# Side chains at the interface of a chalcone isomerase family minibinder

The starting design was a 63-residue minibinder with three helices, set against a chalcone-flavonone isomerase family protein from flowering plants (Mesangiospermae).

Target sequence: MSLSLPGCLGSLSLLGAGYREKVFAIIGVKVYAVGFYVNPSVLSTLNSWKGKSVAEIQEGLSLFNSIFQSPLEKSLQIVLVRDVDGKTFWDALDDAISPRIKVPTSIDESALSTFRTVFQGRPLNKGTFIFLTWVDPSKMLVCVSSDGIPSGVDAEIVSENVNLALFDVFFGNAPVSPSLKDSVAKGLATILK

Starting binder sequence: MSLSREEALRIIEEDAAEFKRLARDPEKAERFLRALADHRARYGERADGIVRSILDEFREARQ

Here is the predicted structure of the unmutated complex.
């Protein structure tokens, strides 16, 4: 599967997909589906990981850090499966990001303010797409679309600390979507045989 | 188009079906609603939006 986004030089290929849920009395309430896409050229930079097992890749924080550090594009496509307001969505992101930045700089705070502004004051209806695209460690693009693949960029997030923190939310030791990380690890193990 | 969009549509259908099943089981429904109330009590205003969204869908399923 391939994806063409604003701000990307080439098409991105899907590595894995999952969902985010919250559990209430053993009932899992899904909040969004999510897919992870990469510029296929990023895979040629991972040769030292060829032949690694799914478990080795899943534990391989240096592998995920190499993907983040690459100047080649990577993107999360989030698709909402329930209506939420933008404040609620932002608060959940902020709660995940903030503990990962111990001493935020003024650049980090400005980037967080820009990121927040994309979401606050708007409803995010079922079926809304949110794309989070790391073009390199210093810049992440945010696109929100209610009607398909976006044609423009809603914001640029210019802070390596914020961008790394958000990447770690999905691919670090305590991912908010374990199903996504598991799927991506399996995808990488297959491609890197 | 995208695997994430197709999966999201499937989840939306499964959630609706699960909420209808929950609405027909008074004991599970009470435990679920209590868990939502406990969550809102613990996290206050930051939980209100997600709890309201879930409650709206559950009420719709009970119709």
């Amino acid at each position: 599967m391939s994806l063409s986004l604003p701000g990307c030089l080439g098409s991105l290929s899907l590595l894995g997909a999952g969902y985010r849920e919250k559990v209430f009395a053993i009932i899992g309430v899904k909040v969004y589906a999510v897919g992870f896409y990469v510029n296929p050229s990023v895979l040629s930079t991972l040769n030292s990981w060829k032949g690694k097992s799914v478990a080795e890749i899943q534990e391989g924080l240096s592998l995920f850090n190499s993907i983040f550090q690459s100047p080649l594009e990577k993107s999360l496509q989030i698709v909402l499966v329930r209506d939420v307001d933008g404040k609620t969505f932002w608060d959940a992101l902020d709660d995940a990001i903030s503990p990962r930045i111990k001493v935020p700089t003024s650049i980090d705070e400005s980037a967080l303010s820009t990121f927040r502004t994309v979401f606050q004051g708007r409803p995010l209806n079922k079926g809304t797409f949110i794309f989070l695209t790391w073009v390199d460690p210093s810049k992440m693009l945010v696109c929100v679309s209610s009607d398909g693949i976006p044609s423009g960029v809603d914001a640029e997030i210019v802070s390596e600390n914020v961008n790394l923190a958000l990447f770690d939310v999905f691919f670090g030791n305590a991912p908010v979507s374990p199903s996504l990380k598991d799927s991506v690890a399996k995808g990488l193990a297959t491609i890197l045989k | 188009m995208s695997l994430s969009r197709e999966e999201a549509l499937r989840i939306i259908e499964e959630d609706a079906a699960e909420f209808k099943r929950l609405a027909r089981d008074p004991e599970k429904a009470e435990r679920f609603l209590r868990a939502l109330a406990d969550h809102r009590a613990r996290y206050g205003e930051r939980a209100d939006g997600i709890v309201r969204s879930i409650l709206d869908e559950f009420r719709e399923a009970r119709q």

Binder helix 1 lay across the target's strands, touching Ala33, Gln77, Val79 and Val81. Helix 2 gathered around target Phe24, while helix 3 reached target Arg82 and several aspartates. All structures and binding effects described here were inferred by computation, not observed in experiments. Each mutant carried one binder substitution and was compared with the current lead, the best design up to that point.

## 1. Ser4Thr

Binder Ser4, in helix 1, hydrogen-bonded to the backbone of target Gly35 and rested against Gln77. With threonine, predicted binding was improved, and the mutant became the current lead.

Thr4 contacted target Ala33, Val34, Gly35, Gln77 and Val79 and hydrogen-bonded to Tyr37. Threonine keeps a hydroxyl and adds a methyl group, which probably fitted this partly nonpolar surface more closely. The gain came despite a lost hydrogen bond between binder Ser53 and target Arg82.

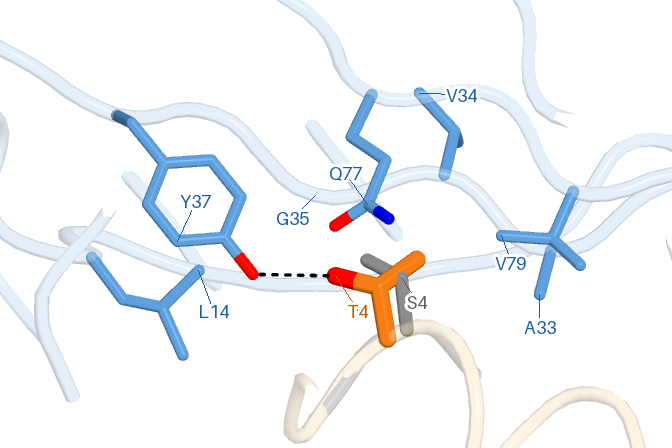
Ser4Thr near target Ala33, Tyr37, Gln77 and Val79, with the old side chain gray, the new one orange and target residues blue. Dashes in these pictures mark polar contacts in a single prediction; the text counts only contacts that most of the models share.

## 2. Leu36Thr

Binder Leu36, in helix 2, lay against target Phe24. The threonine mutant scored far below the current lead.

It could not be placed on the target with confidence. Threonine is shorter, more polar and less suited to helices than leucine, so it may have covered the aromatic ring poorly.

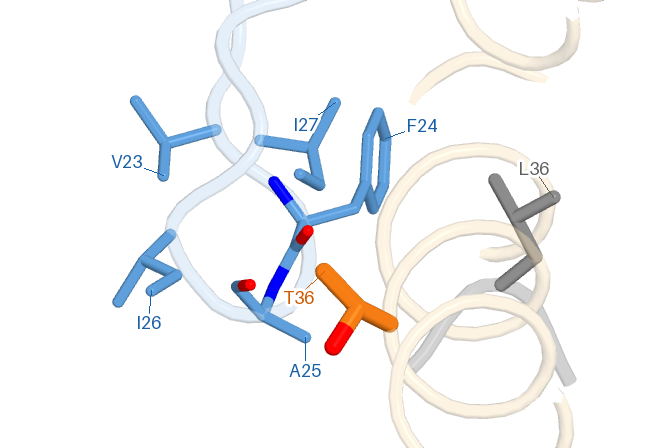
Leu36Thr, overlaid on the earlier design's pose, near target Phe24 and Ala25.

## 3. Ile12Lys

In helix 1, binder Ile12 touched target Val81 and Lys126. Lysine here greatly reduced predicted binding.

No reliable binding arrangement emerged. The substitution probably gave up hydrophobic contact with the target's valine while bringing a positive charge close to its lysine.

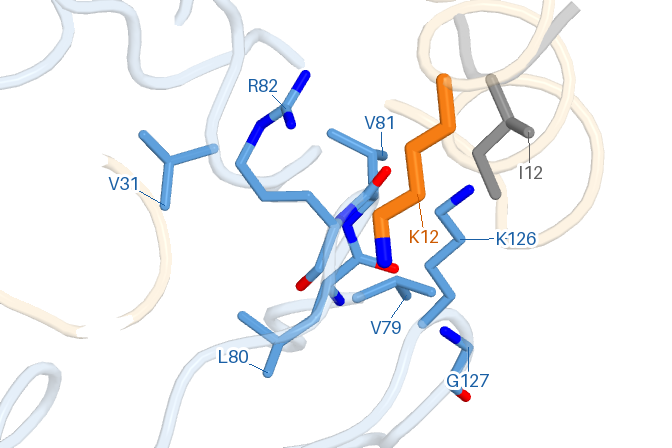
Ile12Lys, overlaid on the earlier design's pose, near target Val81, Arg82 and Lys126.

## 4. Ala35Leu

Binder Ala35, in helix 2, sat against target Phe24 and Ala25. The leucine mutant was expected to be a weaker binder.

Leu35 kept only the Ala25 contact. Binder Phe32 lost target Phe24 and Val29, although binder Ile50 picked up target Lys22 and Phe24. The extra bulk seems to have displaced a closely fitted hydrophobic cluster.

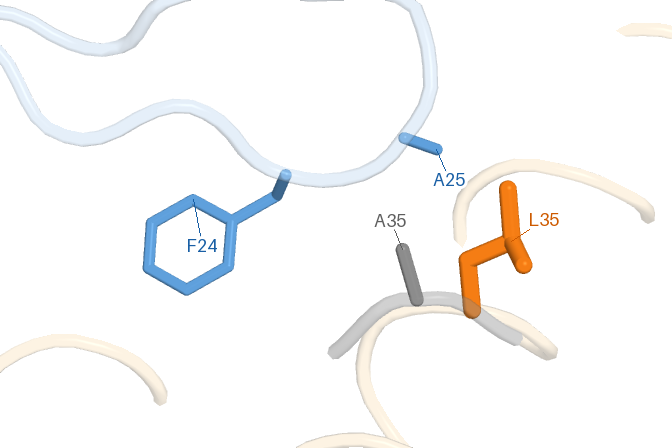
Ala35Leu beside target Phe24 and Ala25.

## 5. Asp15Lys

Binder Asp15, in helix 1, formed a salt bridge with target Arg82. Reversing its charge gave a mutant that scored far below the current lead.

The position of the binder became uncertain. A plausible cause was repulsion between the new lysine and target Arg82, with target Lys30 also nearby.

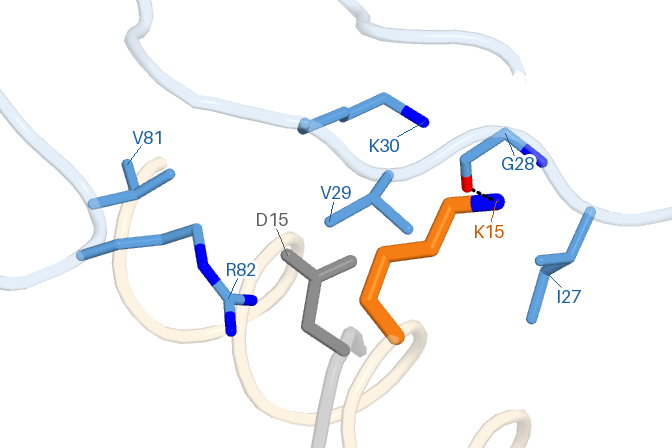
Asp15Lys near target Val29, Lys30 and Arg82.

## 6. Gly49Glu

Binder Gly49, in helix 3, only grazed target Thr88. Predicted binding was reduced with glutamate.

Glu49 pressed against target Asp85, bringing two negative charges together. Their repulsion probably outweighed any benefit from the added contact.

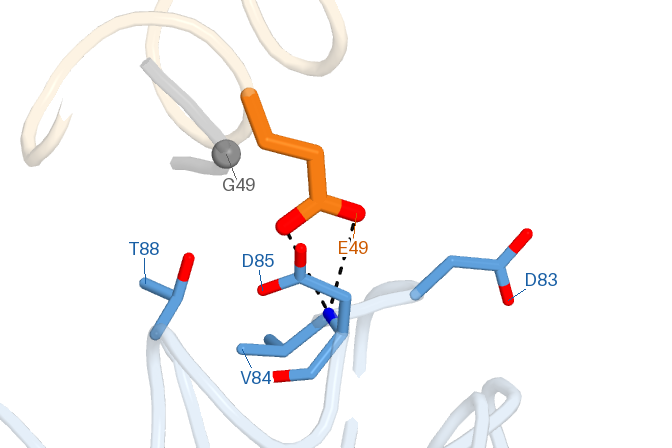
Gly49Glu near target Asp83, Asp85 and Thr88.

## 7. Leu3Phe

Near the beginning of helix 1, binder Leu3 contacted target Met1 and Leu14. The phenylalanine mutant scored above the current lead and replaced it, with Thr4 carried forward.

Phe3 retained both contacts and reached target Ala17, while binder Glu57 gained a salt bridge with target Lys126. The larger ring may have covered more nonpolar surface, but this comparison could not show which new contact, if either, mattered.

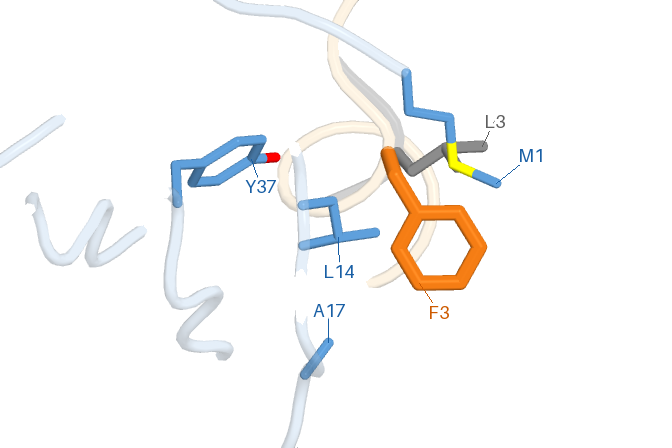
Leu3Phe among target Met1, Leu14, Ala17 and Tyr37.

## 8. Ile54Leu

Binder Ile54, in helix 3, met target Phe24 and Val29. With its isomer leucine, the design was expected to be a weaker binder.

Leu54 kept both partners and added target Arg82. Other contacts appeared too, but binder Phe32 lost target Val29, and the salt bridge from binder Glu57 to target Lys126 disappeared. Moving a single branch apparently disturbed the neighboring packing, suggesting that shape mattered as well as hydrophobicity.

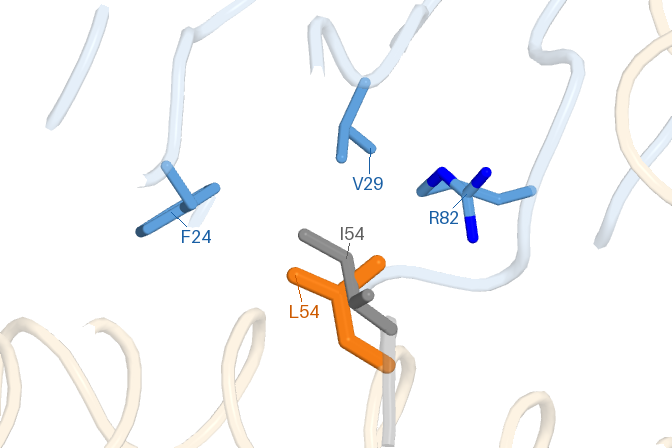
Ile54Leu beside target Phe24, Val29 and Arg82.

## 9. His39Gly

Binder His39, in helix 2, was another partner of target Phe24. Removing its side chain sharply reduced predicted binding.

The mutant had no dependable placement on the target. Glycine offers no ring to pack against and also destabilizes helices, and either effect could have contributed.

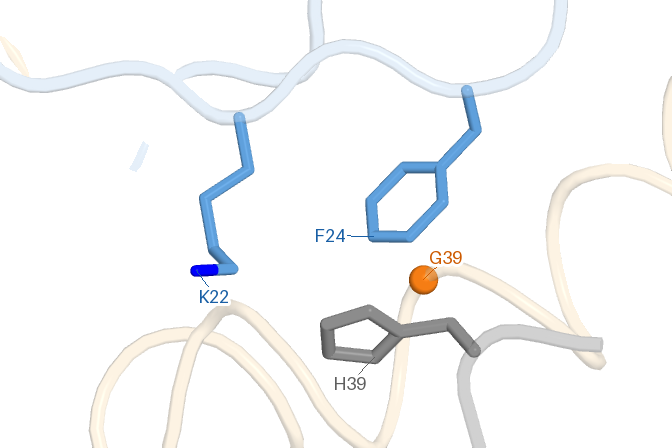
His39Gly, overlaid on the earlier design's pose, near target Lys22 and Phe24.

## 10. Phe19His

Binder Phe19, in helix 1, made only marginal contact with target Arg82. The histidine mutant scored far below the current lead.

His19 held no consistent target contact. Binder Phe32 and Ala35 both lost target Phe24, and Phe32 also lost Val29. Binder Asp48 instead touched Phe24 and formed a salt bridge with target Lys22. Phe19 may therefore have supported the hydrophobic cluster indirectly, in a way that a more polar ring could not.

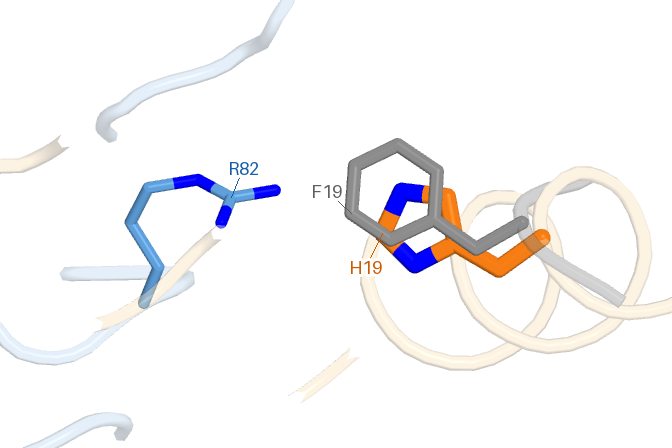
Phe19His near target Arg82.

## 11. Asp15Gln

Binder Asp15, still paired with target Arg82, was next exchanged for a neutral amide. The mutant was expected to be a stronger binder and became the current lead, retaining Phe3 and Thr4.

Gln15 hydrogen-bonded to the backbone of target Lys30. Binder Ser53 regained its hydrogen bond to target Arg82, while binder Glu57 lost its bridge to target Lys126. The Asp15 salt bridge was thus dispensable in the model. Glutamine probably suited the site by reaching the backbone without introducing lysine's positive charge.

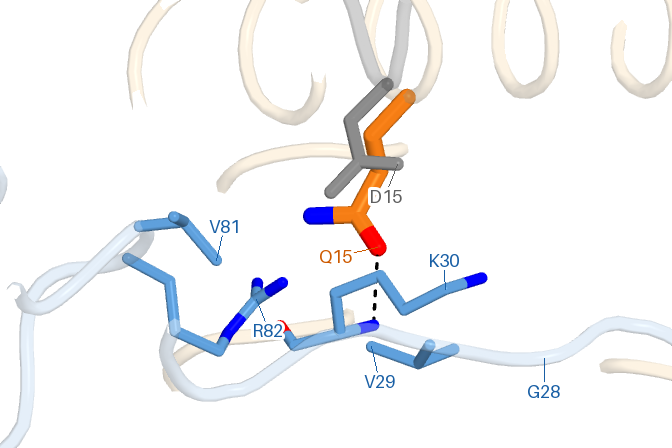
Asp15Gln near target Val29, Lys30 and Arg82.

## 12. Met1His

Binder Met1, in the terminal loop, had no persistent contact with the target. Predicted binding was essentially unchanged with histidine, and the current lead was kept.

His1 found no lasting partner either, as would be expected at a loose chain end.

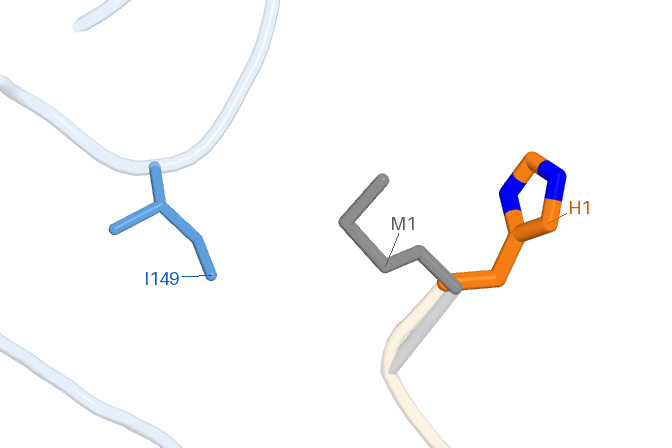
Met1His with target Ile149.

## 13. Gly49Asp

In the current lead, binder Gly49 lightly brushed target Asp85 and Thr88. Aspartate brought a large reduction in predicted binding.

Asp49 touched both residues and hydrogen-bonded to Thr88. However, binder Thr4 lost its hydrogen bond to target Tyr37, and binder Arg46 no longer packed against target Asp91. As with glutamate, an acid beside target Asp85 was probably unfavorable, and crowding may have added to the cost.

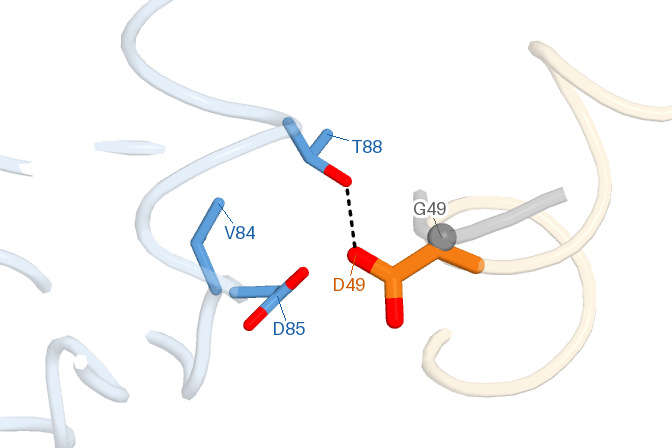
Gly49Asp beside target Val84, Asp85 and Thr88.

## 14. Ala8Leu

Binder Ala8, in helix 1, rested on target Val79. The leucine mutant was expected to be a much weaker binder.

Leu8 reached both Val79 and Val81 of the target, but its neighbors rearranged. Binder Phe3 traded target Met1 for Gln77 and Val79, binder Ser2 lost its hydrogen bond to Gln77, and binder Thr4 lost target Ala33. Leucine probably acted as a wedge where the helix lay close to the strands.

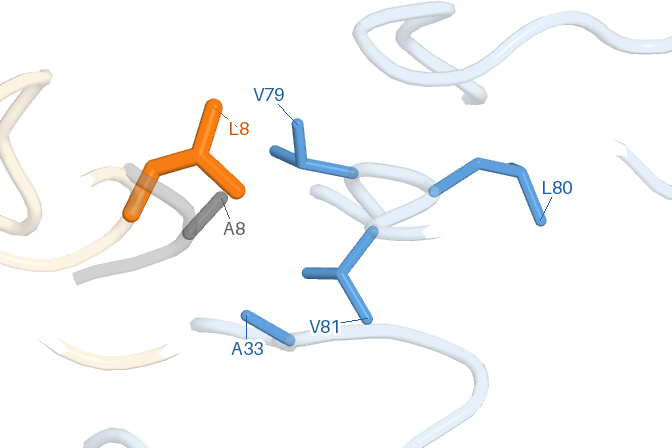
Ala8Leu near target Ala33, Val79 and Val81.

## 15. Phe3Glu

Binder Phe3 contacted target Met1, Leu14 and Ala17. The glutamate mutant scored about level with the current lead, so Phe3 stayed.

Glu3 still touched target Met1 and Leu14, and it hydrogen-bonded to the Met1 backbone and to Tyr37. Binder Glu7 also gained contact with target Ala33. These interactions may have offset the loss of the ring.

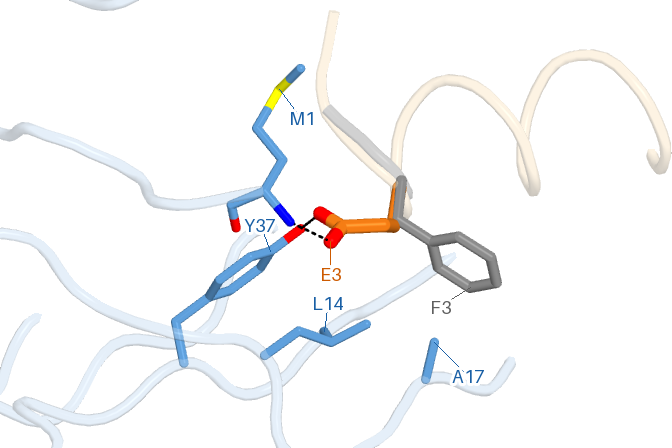
Phe3Glu among target Met1, Leu14, Ala17 and Tyr37.

## 16. Thr4Asp

Binder Thr4 fitted against target Ala33, Val34, Gly35, Gln77 and Val79 and hydrogen-bonded to Tyr37. With aspartate, the design scored below the current lead.

Asp4 retained only the Gln77 contact, and binder Ser2 lost its hydrogen bond to that residue. A carboxylate is costly to bury and probably could not replace threonine's combination of methyl and hydroxyl groups.

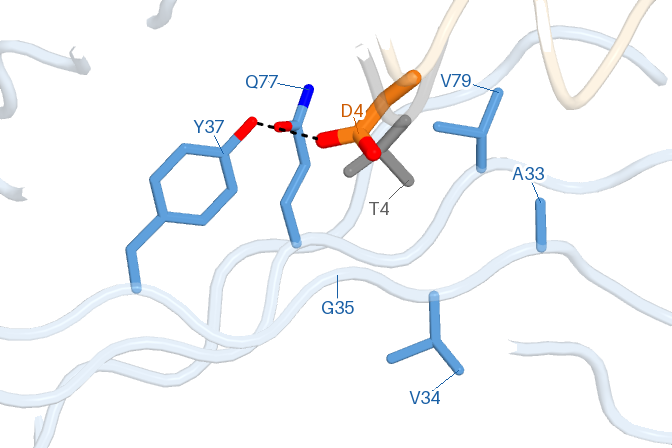
Thr4Asp near target Ala33, Tyr37, Gln77 and Val79.

## 17. Gln15Trp

Binder Gln15 hydrogen-bonded to the backbone of target Lys30. Tryptophan reduced predicted binding by a wide margin.

Trp15 lay against target Val29 without that hydrogen bond. Binder Phe19 lost its own contact with Val29, while binder Ile50 gained target Val31. The bulky ring probably displaced a neighbor as well as sacrificing a polar interaction.

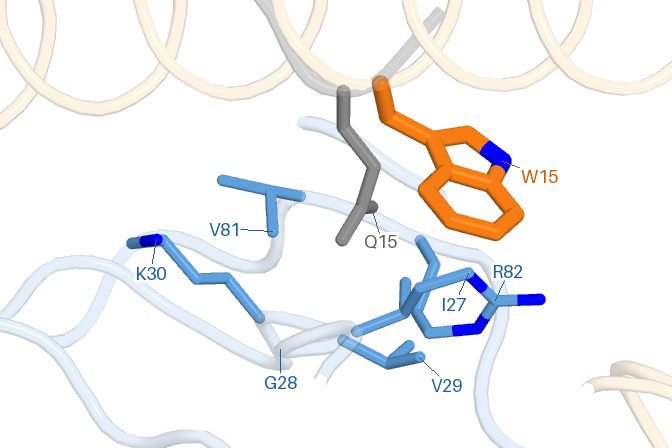
Gln15Trp near target Val29, Lys30 and Arg82.

## 18. Phe3Val

Binder Phe3, against target Met1, Leu14 and Ala17, was replaced with a smaller hydrophobic residue. Predicted binding was about the same, and the current lead stood.

Val3 kept target Met1 and Leu14 but lost Ala17, while binder Arg46 gained a hydrogen bond to the backbone of target Asp91. Since both valine and glutamate matched phenylalanine without touching Ala17, the contacts did not clearly explain phenylalanine's earlier advantage over leucine.

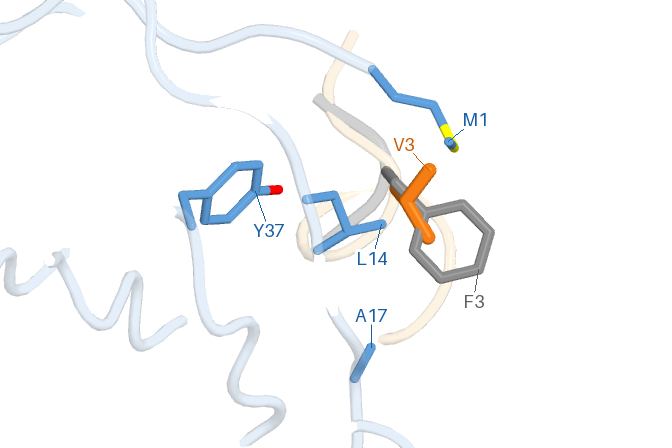
Phe3Val among target Met1, Leu14, Ala17 and Tyr37.

## What the predictions favor

The best design was Leu3Phe/Ser4Thr/Asp15Gln. It scored far above the starting design, and its interface was modelled with confidence.

Final binder sequence: MSFTREEALRIIEEQAAEFKRLARDPEKAERFLRALADHRARYGERADGIVRSILDEFREARQ

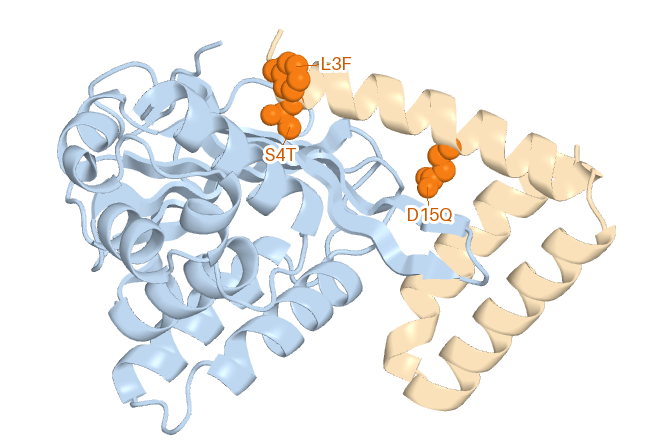
The whole final complex, with the target pale blue, the binder pale orange and the side chains that differ from the start as orange spheres.

Along the target's strands, the predictions favored a close fit by helix 1: threonine at binder position 4, a small alanine at 8 over target Val79, and hydrophobic isoleucine at 12 against target Val81. Position 15 did best with a neutral amide bonding to the backbone of target Lys30. Position 3 accepted varied side chains, and position 1 appeared to matter little.

Around target Phe24 and Val29, they favored keeping the cluster of binder Phe19, Phe32, Ala35, Leu36, His39 and Ile54. Binder Ser53 and Glu57 supplied polar partners for target Arg82, and binder Arg46 paired with target Asp95. These three positions, like Phe32, were never varied.

The predictions argued against extra bulk at binder positions 8, 15 and 35, positive charge at 12 and 15, and acids at 4 and 49. They also disfavored smaller or more polar residues at 19, 36 and 39, and even a change of branching at 54. On this target, a new contact was often not worth disturbing the packing around it.